# Mutating a minibinder against an Mth938-like domain protein

The target is an Mth938-like domain-containing protein from Sphingomonadaceae.

Target sequence: MKDDVFPDGLLLSPVRALAWADAPGVDALTVAALGDLFATESRPEFLLLGTGAGLRQPPRAFVRAVEALGIGVEAMDSRAAARAWGVLRAEDRQIVAALLPL

Starting binder sequence: SEEEVGRRAAARFLEGLGRGLSLPEAAEEVFRASSEEELEAVKRALQSRFGNSERLRRIVEEAYRRRLQ

Every structure and binding outcome here is a computed prediction, with no affinity measurement behind it.

1. Ile59Leu, in the binder's fourth helix, is expected to give a much weaker binder. Ile59 has no lasting contact with the target, yet with leucine the complex cannot be modelled reliably. Contacts do not explain this, though moving the side chain's branch point may disturb the binder's own packing.

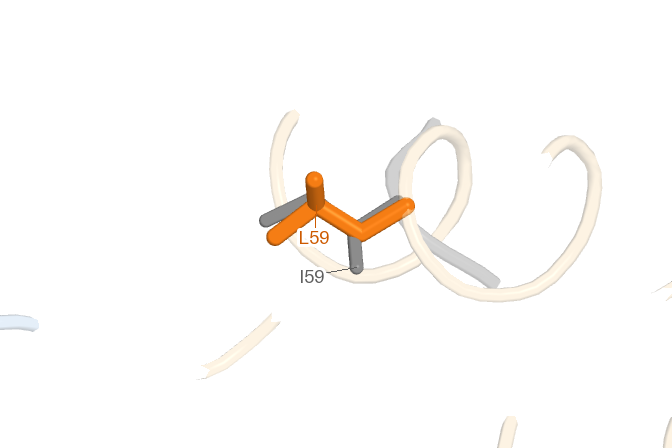
Ile59Leu, with no target residue near enough to draw; close-ups show the old side chain in gray, the new one in orange and target residues in blue. In every panel, a dashed line is a polar contact in that particular model; the text follows the consensus of the predictions, so the two can differ.

2. The calculation disfavors Ser35Pro, a mutation in a binder loop. Neither serine nor proline keeps in contact with the target. Proline restricts the backbone and removes a hydroxyl group, so the cost may lie in the loop's shape.

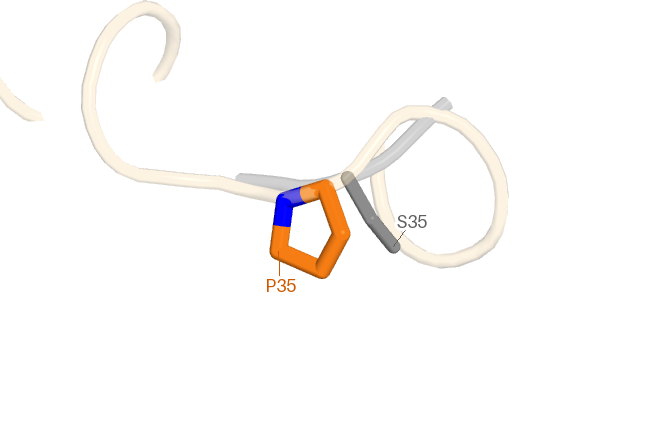
Ser35Pro, with no target residue close enough to show.

3. Arg12Leu, in the first helix, is expected to hurt considerably. Arg12 makes no persistent target contact, but the variant has no dependable binding position. The interface offers no explanation; the charged side chain may matter within the binder itself.

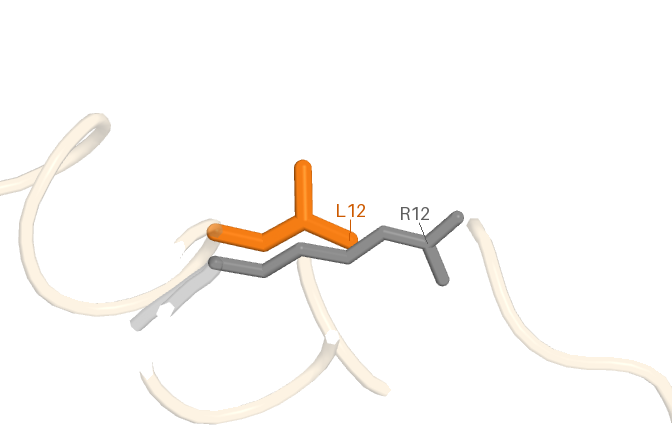
Arg12Leu, with no target residue within drawing range.

4. Arg49Leu, in the third helix, is strongly disfavored by the calculation. The binder's Arg49 forms a salt bridge with Glu74 on a target strand. Leucine is shorter and uncharged, so it cannot replace that pairing, which may be why the variant's placement becomes uncertain.

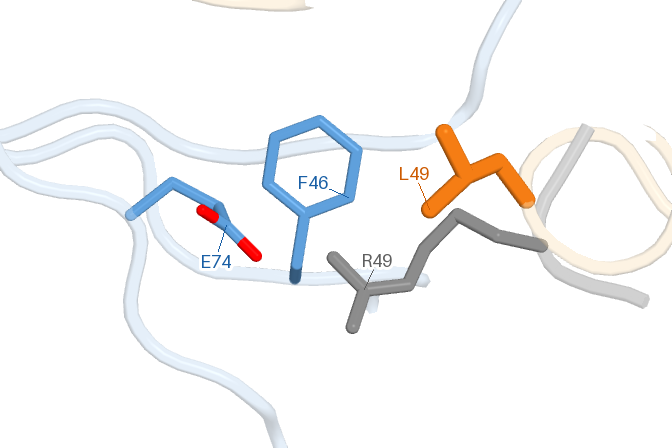
Arg49Leu laid onto the earlier design's pose, with target Phe46 and Glu74.

5. With Leu17Met in the first helix, a far weaker binder is expected. Leu17 rests against Ala84, Val87 and Leu88, a nonpolar patch on a target helix. Methionine is also hydrophobic, but yields no trustworthy complex. Its flexible, unbranched chain may fill the patch less well.

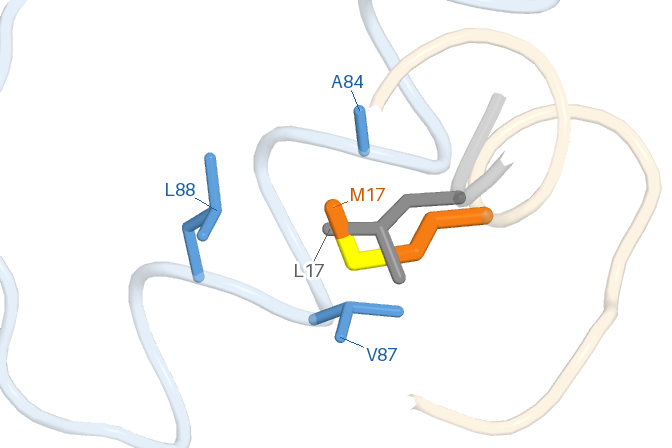
Leu17Met beside target Ala84, Val87 and Leu88.

6. Leu56Phe, in the fourth helix, is expected to hurt badly. Leu56 lies against the target's Glu91 and Arg93, charged residues whose carbon stems can support nonpolar contact. With phenylalanine the binding arrangement is unresolved, perhaps because a broad, rigid ring fits poorly there.

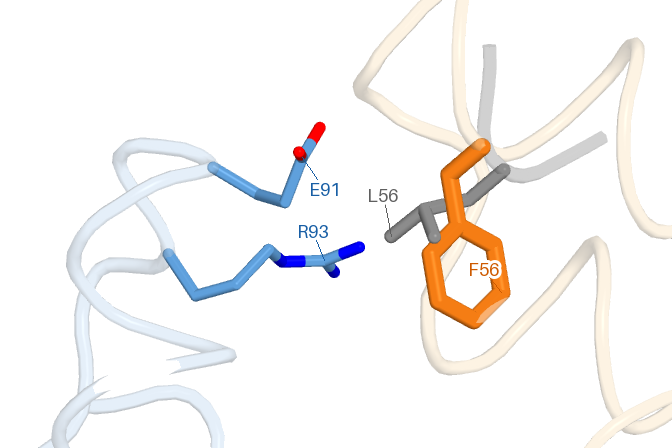
Leu56Phe beside target Glu91 and Arg93.

7. Arg49Tyr is also expected to be a much weaker binder than the best design so far, still the starting sequence. Tyrosine can donate a hydrogen bond, but lacks the charge that pairs arginine with target Glu74. No reliable complex emerges, suggesting that a polar tip is not enough.

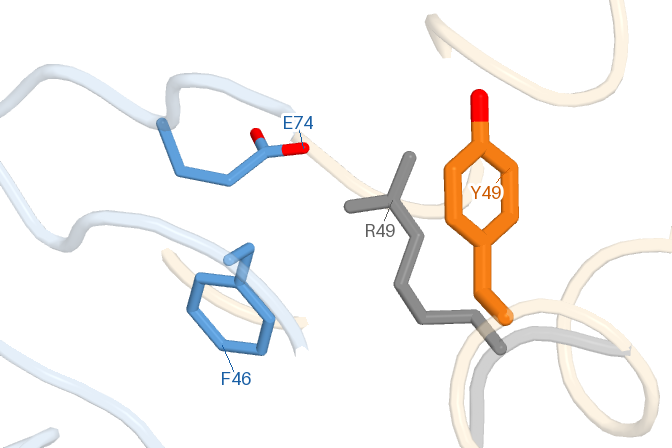
Arg49Tyr overlaid on the earlier design's pose, with target Phe46 and Glu74.

8. The calculation heavily disfavors Leu56Gly. Glycine removes the side chain that meets target Glu91 and Arg93, and tends to loosen helices; the variant cannot be placed with certainty. Together with the phenylalanine result, this suggests a need for a side chain of about leucine's size.

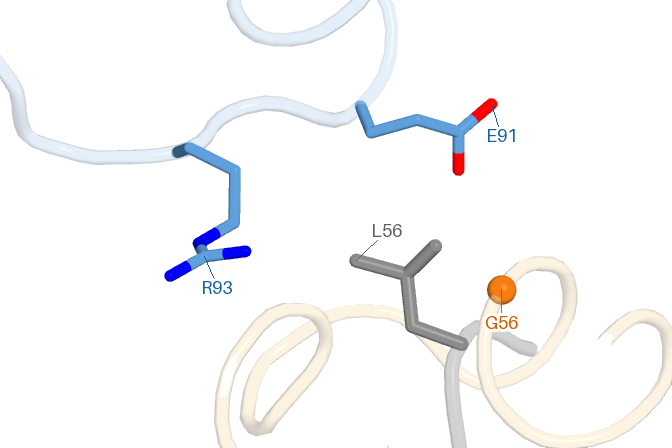
Leu56Gly with target Glu91 and Arg93.

9. Arg49His is expected to hurt substantially. Histidine is shorter than arginine and mostly uncharged at neutral pH, making it a poor salt-bridge partner for target Glu74. The model again fails to settle on a complex, consistent with a need for reach and positive charge.

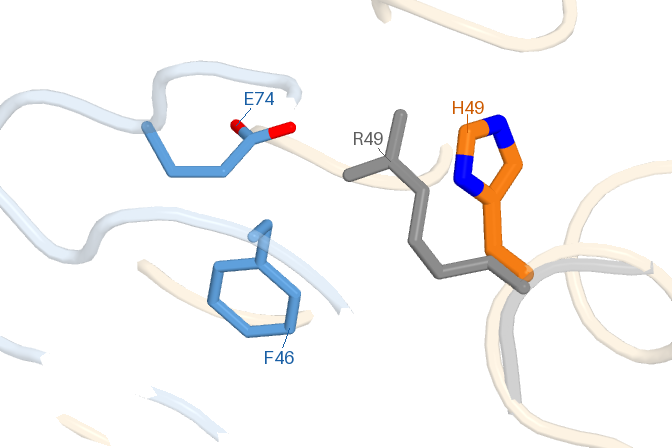
Arg49His superimposed on the earlier design's pose, near target Phe46 and Glu74.

10. For Arg49Glu, the expectation is a far weaker binder. The mutation puts a negative charge where arginine pairs with the target's negative Glu74, and the binding position becomes doubtful. Repulsion is possible, but the neutral replacements also fare badly, so losing the salt bridge is the likelier shared cause.

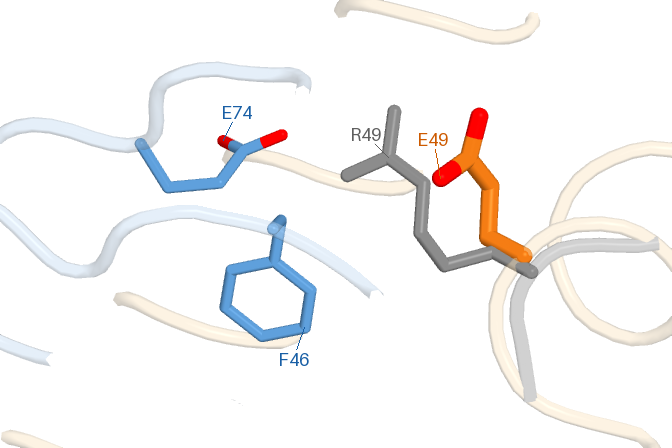
Arg49Glu placed on the earlier design's pose, with target Phe46 and Glu74.

11. Leu14Tyr, in the first helix, is strongly disfavored by the calculation. Leu14 nestles against target Phe46, Glu74 and Leu88, which come from a loop, a strand and a helix. Tyrosine gives no credible arrangement, and its ring and hydroxyl may be too much for this junction.

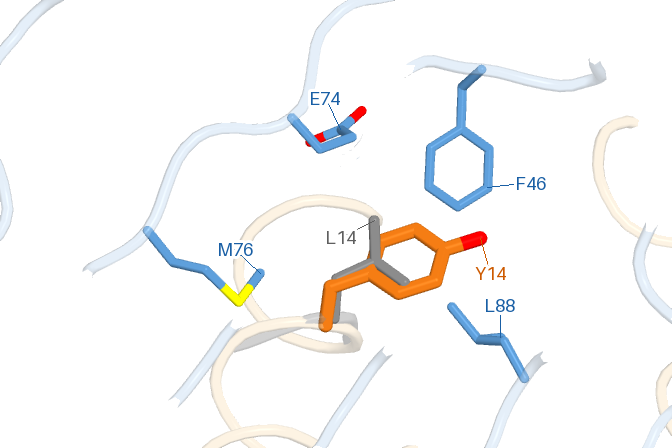
Leu14Tyr laid onto the earlier design's pose, among target Phe46, Glu74, Met76 and Leu88.

12. Asn52Glu, in a binder loop, is expected to hurt greatly. Asn52 only grazes target Arg93. Although glutamate could in principle pair with that arginine, the variant has no well-defined binding position. So light a contact hardly explains the loss; the loop may depend on asparagine's conformational preferences.

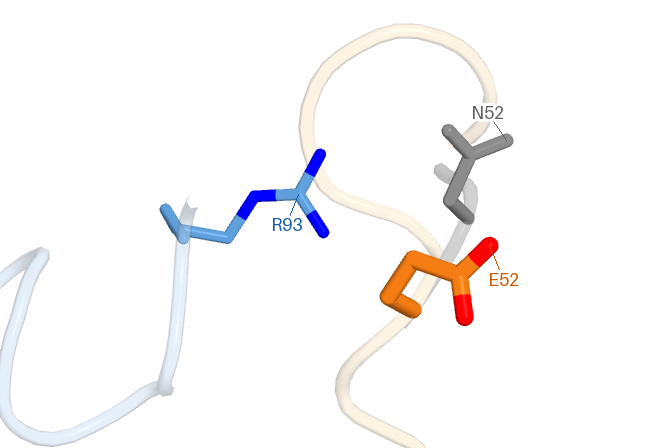
Asn52Glu beside target Arg93.

13. A much weaker binder is expected from Leu17Phe. An aromatic ring replaces the leucine lying on target Ala84, Val87 and Leu88, and the modelled complex becomes unreliable. Since methionine is disfavored too, this patch seems to require leucine's compact, branched shape as well as hydrophobicity.

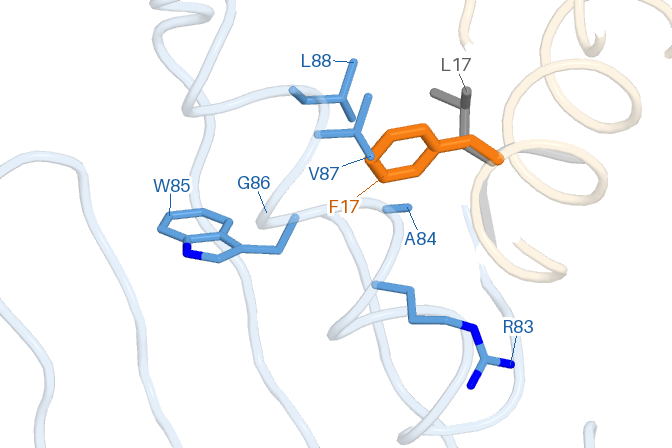
Leu17Phe overlaid on the earlier design's pose, with target Arg83, Ala84, Trp85, Gly86, Val87 and Leu88.

14. Leu14Phe is expected to hurt severely. Leucine's contacts with target Phe46, Glu74 and Leu88 give way to an uncertain placement. Phenylalanine is tyrosine without the hydroxyl, so that group alone cannot account for the earlier loss. The ring itself probably fits poorly.

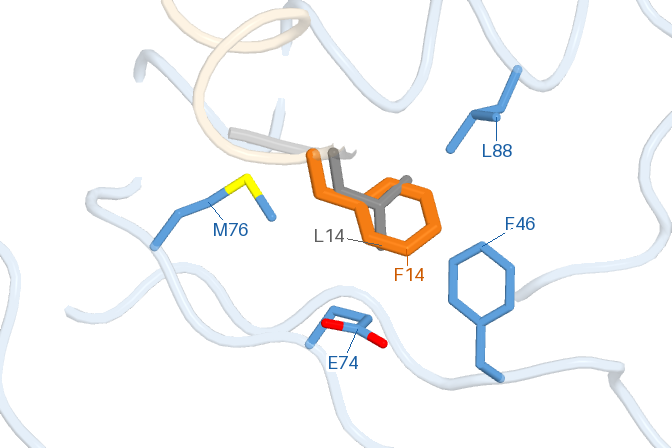
Leu14Phe among target Phe46, Glu74, Met76 and Leu88.

15. Leu14Gly is sharply disfavored by the calculation. Glycine has no side chain to offer target Phe46, Glu74 and Leu88, and no dependable complex is found. With both larger and smaller residues faring poorly, the site appears to need filling without crowding.

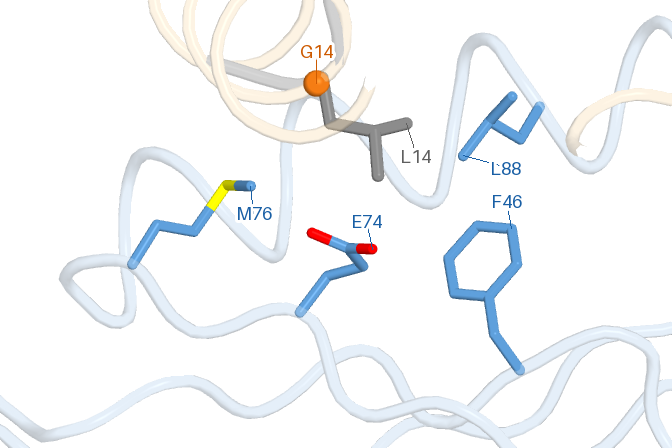
Leu14Gly laid onto the earlier design's pose, with target Phe46, Glu74, Met76 and Leu88.

16. Gln47Ile, in the third helix, is expected to give a much stronger binder. Neither glutamine nor isoleucine makes sustained contact with the target, so contacts leave the gain unexplained. A hydrophobic side chain may improve the binder's internal packing and steady the helix carrying Arg49. This variant becomes the best design so far.

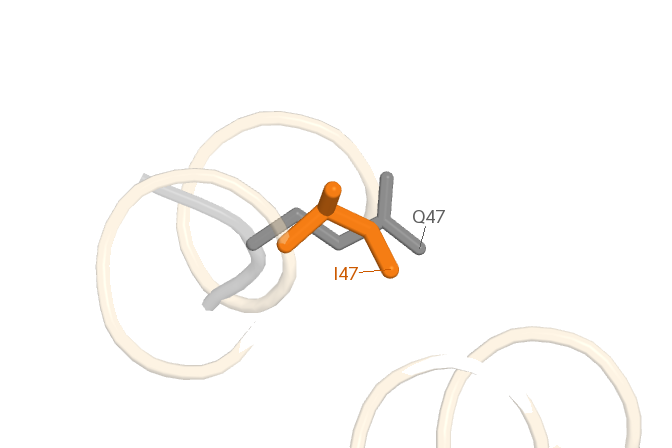
Gln47Ile, with no target residue near enough to draw.

17. Glu15Gln, made in the first helix of the Ile47 design, is expected to help. Both residues only brush Met76 on a target strand, so no new contact accounts for the improvement. Glutamine keeps the length while dropping the charge, which might suit a spot near nonpolar methionine. The best design so far now carries both mutations.

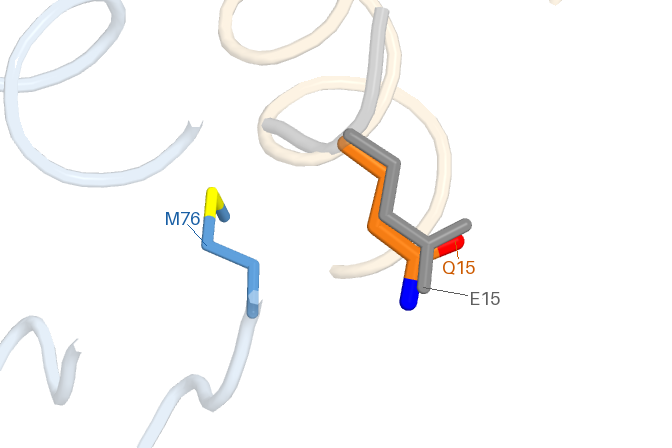
Glu15Gln beside target Met76.

18. Leu23Val, in the second helix, is disfavored by the calculation relative to that double mutant. Leu23 sits against target Val87 and Glu91, whereas the shorter valine only just reaches them. The reduced packing probably explains the loss, and leucine stays.

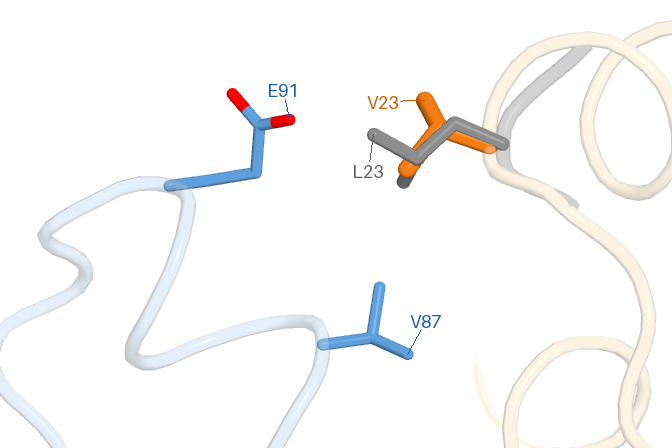
Leu23Val with target Val87 and Glu91.

The best design overall carries Gln47Ile and Glu15Gln. It is expected to be a much stronger binder than the starting design, and its interface is predicted with confidence.

Final binder sequence: SEEEVGRRAAARFLQGLGRGLSLPEAAEEVFRASSEEELEAVKRALISRFGNSERLRRIVEEAYRRRLQ

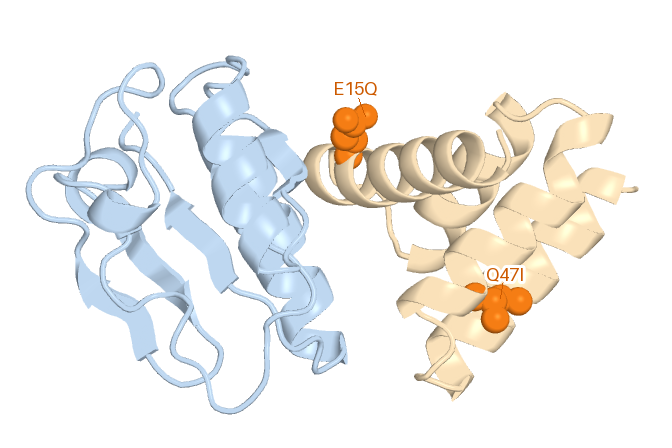
The whole final complex, with the target in pale blue, the binder in pale orange and the side chains that differ from the start as orange spheres.

For this target, the predictions favor closely fitting leucines supported by charge pairs. Binder Leu14 meets target Phe46, Glu74 and Leu88; Leu17 covers Ala84, Val87 and Leu88; Leu23 reaches Val87 and Glu91; and Leu56 rests on Arg93 in the final model. The calculation disfavors aromatic rings at binder positions 14, 17 and 56, glycine at 14 and 56, methionine at 17 and valine at 23.

Binder position 49 appears to need a long, positive side chain: arginine pairs with target Glu74 and is favored over every replacement tried. In the final model, Arg49 also has a backbone hydrogen bond with target Arg93, which makes another hydrogen bond with binder Asn52, where glutamate is disfavored. Binder Arg55 forms a salt bridge with target Glu91, and Gly18 a backbone hydrogen bond with target Arg83, although neither position is tested by mutation.

Little or no target contact does not make a position free to change. The predictions favor keeping the binder's Arg12, Ser35 and Ile59, and placing isoleucine at 47 and glutamine at 15 while leaving the main contact residues as they are.